# Mutating an antibody Fv against a gammaproteobacterial carrier domain-containing protein

Target, a carrier domain-containing protein from Gammaproteobacteria: MSNETKLMEIIAEILEVDIGELTFNTELNEDLWDSLAVVTFISEVDSNFEKIISPAEVSAAKTVADLLSLVK

Starting Fv, with VH and VL each numbered sequentially: VH: EVQLVQSGAEVKKPGASVKVSCKASGYTFTSYNMHWVRQAPGQGLEWIGGILPRYGLTIYRRKFQGRVTMTADTSTSTVYMELSSLRSEDTAVYYCARWNGYHFDYWGQGTLVTVSS VL: DVQVTQSPSSLSASVGDRVTITCRSSQSLSPKRRLISLSWYLHKPGKAPQLLIYEASTRASGVPDRFSGSGSGTDFTLTISSLQPEDFATYYCMQSHGLLSTFGQGTKVEIK

Modelled complex:
Amino acid sequence: MSNETKLMEIIAEILEVDIGELTFNTELNEDLWDSLAVVTFISEVDSNFEKIISPAEVSAAKTVADLLSLVK
Amino acid sequence: EVQLVQSGAEVKKPGASVKVSCKASGYTFTSYNMHWVRQAPGQGLEWIGGILPRYGLTIYRRKFQGRVTMTADTSTSTVYMELSSLRSEDTAVYYCARWNGYHFDYWGQGTLVTVSS
Amino acid sequence: DVQVTQSPSSLSASVGDRVTITCRSSQSLSPKRRLISLSWYLHKPGKAPQLLIYEASTRASGVPDRFSGSGSGTDFTLTISSLQPEDFATYYCMQSHGLLSTFGQGTKVEIK
């Protein structure tokens, strides 16, 4: 499974949507992309990819593409 | 061998604060999140929250939001939980537990906190 | 919030008995939901809790074969195939979703 596919699955689960509804241009809803979502994403990226990413940049992300670029 | 060693029992008055420590050894401290769980007398286990030691980021159960603060000291591999504005119902044994994915694999020995007037 | 309910709250059993404990969650666990998991713990007074089963059915290291977990969706079961003297304890299921965790109220298994 590609890193991108794993990331999309993680994001879909955090947003509580089917992965088939998720695209790179999907906007991160402020109600769904809250502090819990941000911390959860950071934790999953750390454990699955052994990558340290900036909490401020994750919190400021506007789209799924923005999140993907932070892990690459 | 993974070990989580907690600080000793505490007796507090209502309105005070308590700070419990949990010293980890036998693994890379920053690679695992640490959570806190308590058990009041005659009650079941209750999750309080957790901390990501690498980032200092925390998640708290809503019930404890505003009264609990968790911190981590990576230089001593120690997590702290501070609970403020103590009430008698906060009397409990407090456990630290290592998060491994979506379950707790290692637990500290527990710290009894007694809140009495 | 997620509700996790165990049944029964307590039971009395003899050494050698088969014991079944159930756990029901208000939030469905699915093979497609990677951030939701169910685990089982054993807890004796004066001791730390001990992980028995994770991911609904996987035994933790060192846990005897007599312990097994099953179930999916909202309904899960812990089975002890032949109860031993050391198995008298309180058992908890726990559902996690992301970093959040919810314990059931516990099931006390007592000697008859």

All structures and binding outcomes here come from prediction, and none has been measured.

1. With VH N33S + VL L35I + VL G98K + VL L99K, binding is expected to fall far below that of the starting design, which is kept. Originally, VH Asn33 hydrogen-bonds to target Ser43, VL Leu35 rests on target Glu13 and Glu44, and VL Leu99 covers target Val39, Thr40 and Ser43. Lysine may suit that last, uncharged patch poorly, but the mutant has no reliable pose to check.

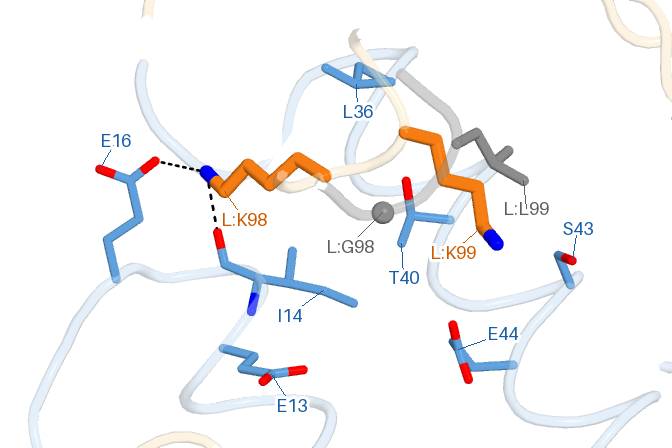
VL L99K + VL G98K near target Leu36, Thr40 and Ser43, with old side chains gray, new ones orange and target residues blue. Dashes in these pictures mark polar contacts in a single prediction; the description keeps to bonds found in a majority of the models.

2. After VH G101K + VL K32S, the Fv is predicted to hold the target more tightly than the start does, and both mutations carry forward. VH Lys101 grazes target Ser47, where glycine made no steady contact, while VL position 32 only brushes target Glu13 either way. Such light contacts do not explain the gain.

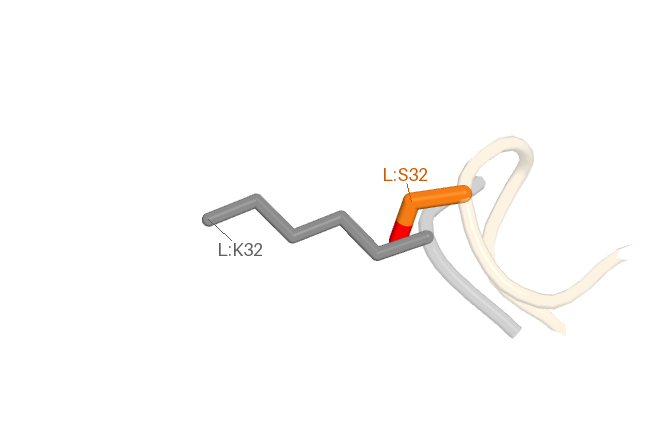
VL K32S, with no target residue close enough to draw.

3. The prediction for VH L52I + VH Y55H + VH I59N + VL L35I is severely impaired binding relative to the best design so far. Beforehand, the three VH residues, all in CDR-H2, cover a largely hydrophobic surface including target Leu36, Val39, Ile42, Ile52 and Pro55. The more polar histidine and asparagine plausibly match it less well, although this mutant cannot be placed with confidence.

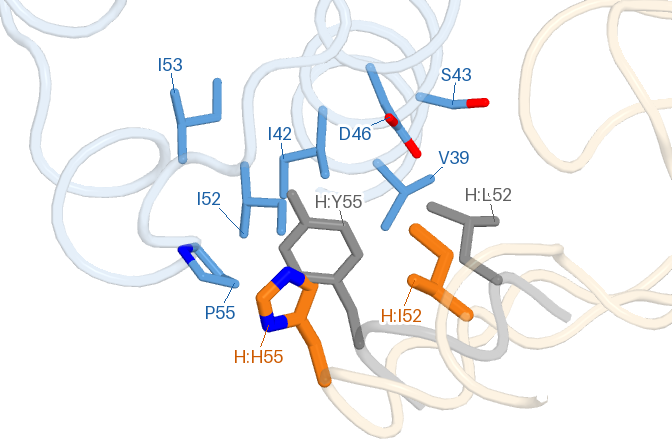
VH Y55H + VH L52I beside target Val39, Ile42, Ile52 and Pro55.

4. Once VH Y102V + VL R34H + VL L35K + VL L99H go in, binding is expected to drop sharply. Valine cannot make the hydrogen bond from VH Tyr102 to target Glu44. VL Arg34 and Leu35 had both lain against target Glu13, and VL Leu99 against target Val39, Thr40 and Ser43. No dependable pose emerges, so the loss cannot be assigned to one mutation.

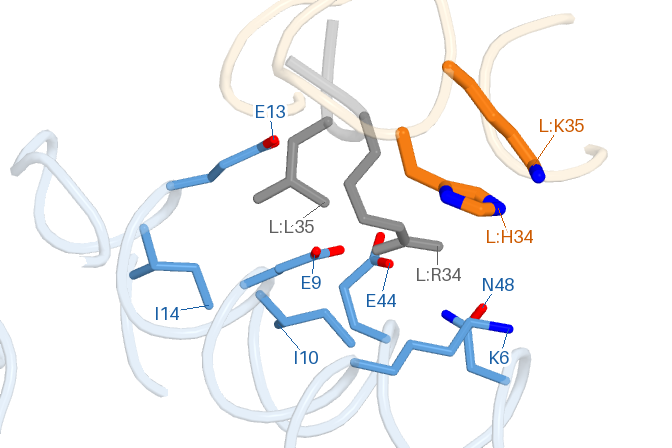
VL R34H + VL L35K, laid onto the earlier design's pose, near target Glu9, Glu13, Ile14 and Glu44.

5. After VH N33A + VL S30N + VL L35R + VL I36W, the modelled grip is tighter, making this the best design so far. Two CDR-L1 positions gain contacts: VL Asn30 hydrogen-bonds to the backbone of target Glu16, and VL Trp36 lies against target Glu13. VL Arg35 gives up the leucine's contacts, and VH Ala33 loses the hydrogen bond to target Ser43. The pose shifts, bringing VH Ser31 and Tyr32 onto target Ser47 and breaking the bond from VH Tyr102 to target Glu44. The gain may come from this rearrangement as a whole.

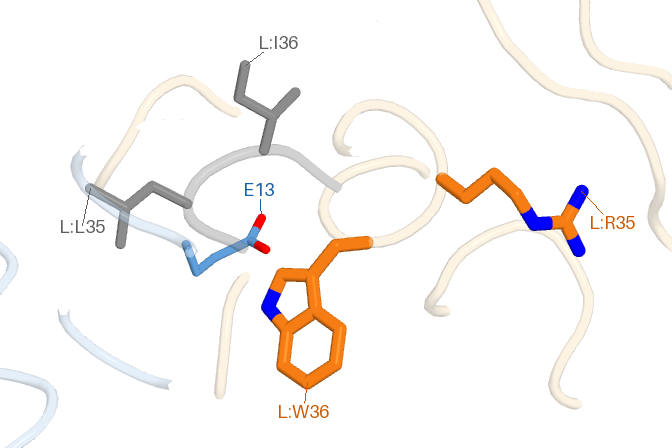
VL L35R + VL I36W near target Glu13, with the old binder laid onto the new pose.

6. Modelling VH S31Q + VH Y55R + VH W99N + VL S28H gives greatly weakened binding. VH Ser31 had hydrogen-bonded to target Ser47 and Glu50, while VH Tyr55 sat on target Ile42 and Pro55 and bonded to the backbone of target Ile53. The other two made only glancing contact. Losing the tyrosine's ring and hydroxyl is a plausible cause, but there is no trustworthy pose to confirm it.

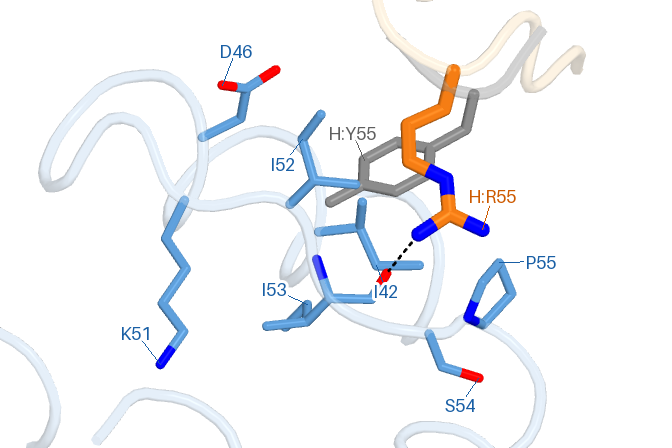
VH Y55R among target Ile42, Asp46, Ile53 and Pro55.

7. With VH L52F + VH Y55I, binding is expected to decrease steeply. VH Leu52 had fitted against Val39, Ile42 and Ser43 on a target helix, where phenylalanine may be too bulky. Isoleucine at VH 55 stays hydrophobic but cannot supply the tyrosine's hydrogen bond. The mutant finds no convincing pose, suggesting that hydrophobicity alone is insufficient here.

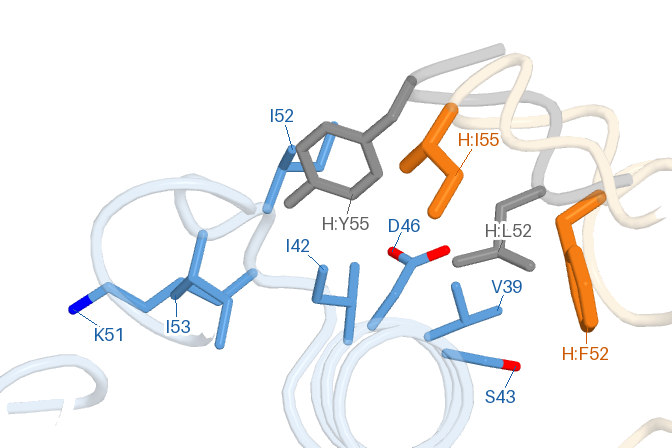
VH Y55I + VH L52F beside target Val39, Ile42, Ser43 and Ile53.

8. After VL N30M + VL G98Y, the Fv is predicted to hold on far more loosely than the best design so far. VL Met30 still touches target Glu16 but loses the hydrogen bond to its backbone. VL Tyr98 adds a bond to the backbone of target Ile14 and packing on target Leu36, Ala37 and Thr40. Meanwhile, VL His97 leaves target Leu36 and VL Leu99 leaves target Ser43, so the large ring may be displacing its CDR-L3 neighbours.

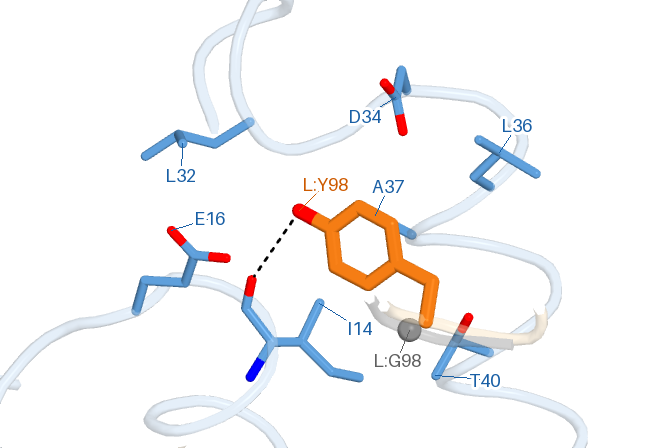
VL G98Y with target Ile14, Leu36, Ala37 and Thr40.

9. The computed result for VL W36H + VL L99M is improved binding, and both are kept. VL His36 preserves the packing on target Glu13 and adds a hydrogen bond to it. VL Met99 retains target Val39 and Thr40, though not Ser43. Elsewhere, VL Asn30 gains a hydrogen bond to target Asp18, and VL Arg33 a salt bridge to target Glu9. Better polar pairing with this acidic stretch is a likely contributor.

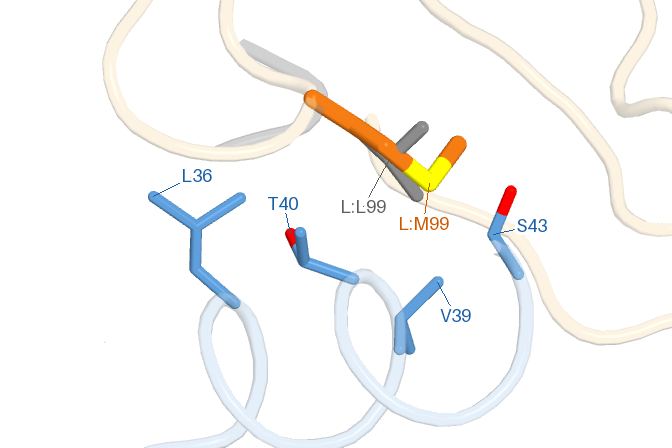
VL L99M beside target Leu36, Val39, Thr40 and Ser43.

10. Once VH A33R + VH Y102K are introduced, expected binding falls far below the best design so far. VH Arg33 forms salt bridges with target Glu13 and Glu44, and VH Lys102 with target Glu16, but in a different pose. The packing of VH Tyr102 on target Glu13 and Thr40 is gone. The new charge pairs apparently cannot replace the earlier fit.

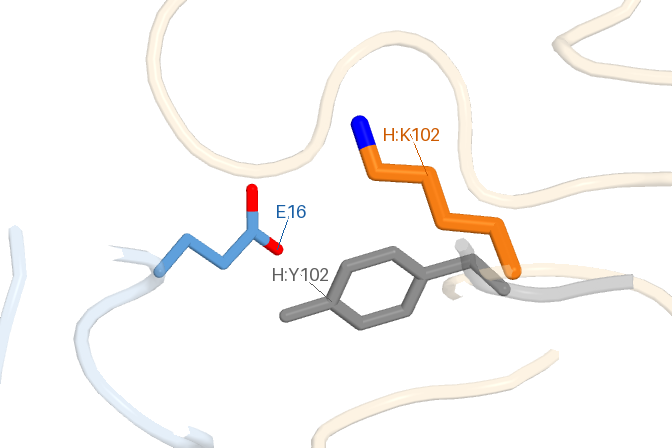
VH Y102K near target Glu16, with the old binder laid onto the new pose.

11. After VH Y102R + VL G98K, the predicted hold is looser. VH Arg102 pairs with target Glu13 and Glu44, and VL Lys98 reaches target Ile14, Leu36 and Thr40, where glycine hardly made contact. However, VH Tyr32 leaves target Ser47 and VL Arg33 loses its bridge to target Glu9. Placing a charge beside hydrophobic residues may add to the cost.

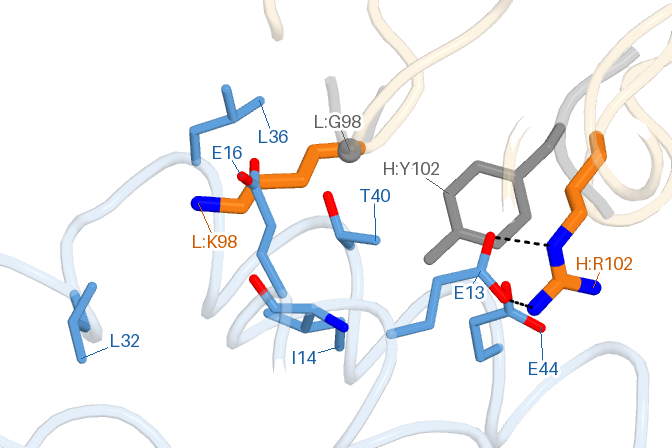
VL G98K + VH Y102R among target Glu13, Ile14, Leu36, Thr40 and Glu44.

12. Modelling VL H36L + VL H97Y points to impaired binding. The histidines had hydrogen-bonded to target Glu13 and Glu16, respectively. Their replacements touch those glutamates without bonding to them, and the bridge from VL Arg33 to target Glu9 disappears. This acidic surface seems to prefer well-placed hydrogen-bond donors to packing alone.

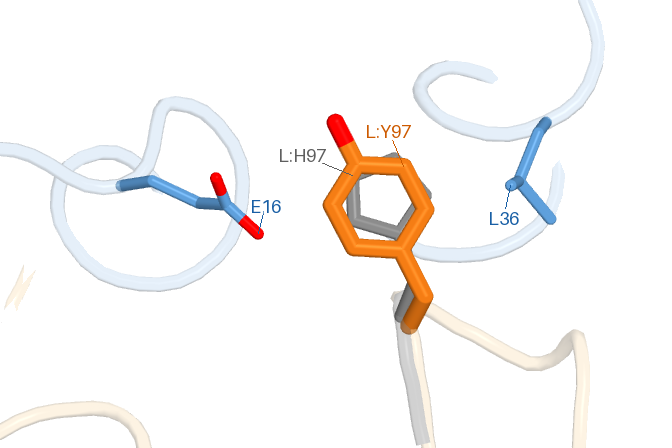
VL H97Y beside target Glu16 and Leu36.

13. With VH K101Q + VL H36R + VL S37H + VL M99K, binding is expected to decrease greatly. VH Lys101 and VL Ser37 had only skimmed the target, whereas VL His36 bonded to target Glu13 and VL Met99 covered target Val39 and Thr40. Lysine at VL 99 is again a suspect, but four mutations and no reliable pose leave the cause open.

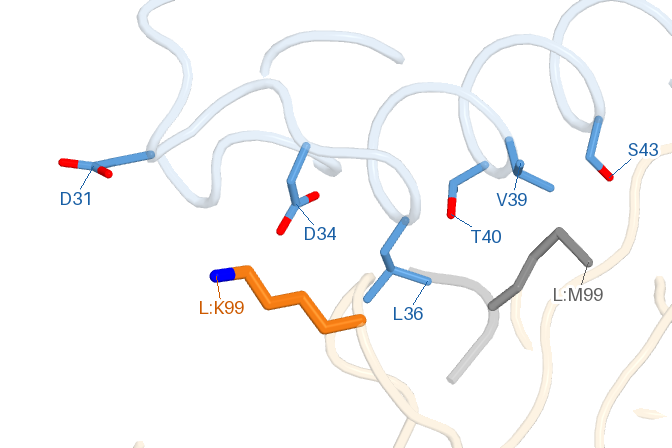
VL M99K, laid onto the earlier design's pose, near target Leu36, Val39 and Thr40.

14. After VL N30S + VL M99I, the Fv is modelled as binding more loosely than the best design so far. VL Ile99 reproduces the methionine's contacts, while the shorter VL Ser30 loses the hydrogen bonds to target Glu16 and Asp18. VL Arg33 also lets go of target Glu9. This suggests the loss lies in CDR-L1, although neither mutation is tested alone.

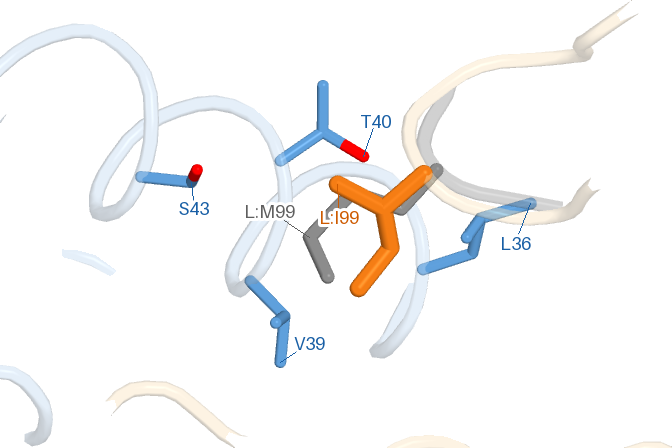
VL M99I beside target Leu36, Val39, Thr40 and Ser43.

15. The prediction for VH R54Y + VL L29H is essentially unaltered binding, and the pair is not adopted. VH Tyr54 keeps the packing on target Ile52 but gives up the salt bridge to target Asp46, while VL position 29 stays peripheral. VL His36 loses its bond to target Glu13, and VH Leu57 gains contact with target Val39. Either those polar contacts are dispensable or the new packing compensates.

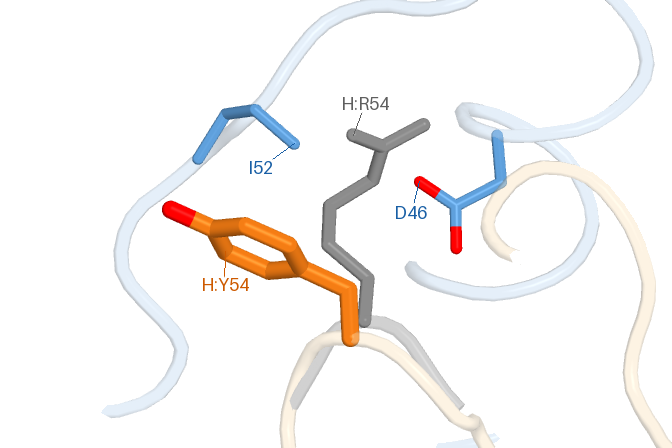
VH R54Y with target Asp46 and Ile52.

16. Once VH T28L + VH A33R are made, binding is expected to drop far below the best design so far. VH Leu28 has no steady contact, and VH Arg33 hydrogen-bonds to target Ser43, which alanine only grazed. However, VH Ser31 and Tyr32 lose their contacts with target Ser47, and VH Leu52 leaves target Ile42. As in mutant 10, arginine may be too long to preserve the fit.

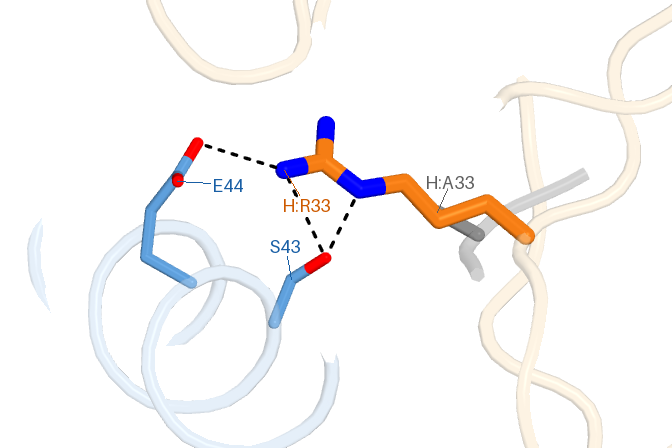
VH A33R near target Ser43 and Glu44.

The best design overall is mutant 9, predicted to bind far better than the start. It carries VH N33A + VH G101K + VL S30N + VL K32S + VL L35R + VL I36H + VL L99M.

Final Fv: VH: EVQLVQSGAEVKKPGASVKVSCKASGYTFTSYAMHWVRQAPGQGLEWIGGILPRYGLTIYRRKFQGRVTMTADTSTSTVYMELSSLRSEDTAVYYCARWNKYHFDYWGQGTLVTVSS VL: DVQVTQSPSSLSASVGDRVTITCRSSQSLNPSRRRHSLSWYLHKPGKAPQLLIYEASTRASGVPDRFSGSGSGTDFTLTISSLQPEDFATYYCMQSHGMLSTFGQGTKVEIK

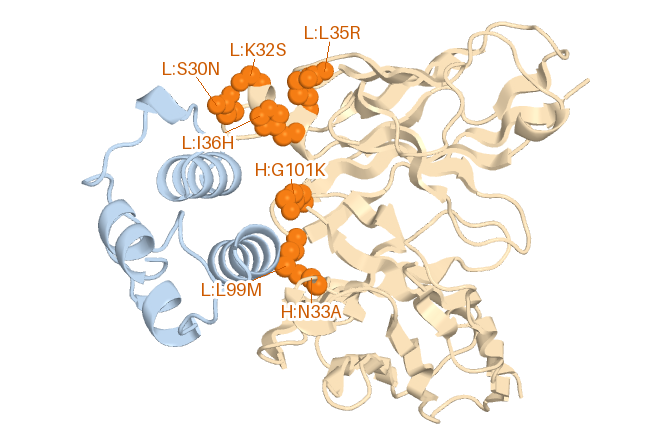
The final complex, with the target pale blue, the binder pale orange and side chains that differ from the start as orange spheres.

On the target's hydrophobic face (Leu36, Val39, Ile42 and Pro55), the predictions favor aliphatic residues at VH 52, 57 and 59 and VL 100, with methionine or leucine at VL 99. They also favor VH Tyr55, which both packs and bonds to the target backbone. Alanine at VH 33 appears to leave room for VH Ser31 and Tyr32 to meet target Ser47.

Along the target's acidic stretch (Glu9, Glu13, Glu16 and Asp18), they favor hydrogen-bond donors: VL Asn30, Arg33, His36 and His97, with VH Tyr102 packing alongside. VH 54 appears to accept either arginine or tyrosine.

The predictions disfavor arginine at VH 33, bulky replacements for VL Gly98, lysine or histidine at VL 99, and the tested substitutions of VH Tyr55 and Tyr102. Extra salt bridges bring no predicted benefit when existing contacts are lost with them. Since every mutant combines mutations, these single-position preferences remain inferences.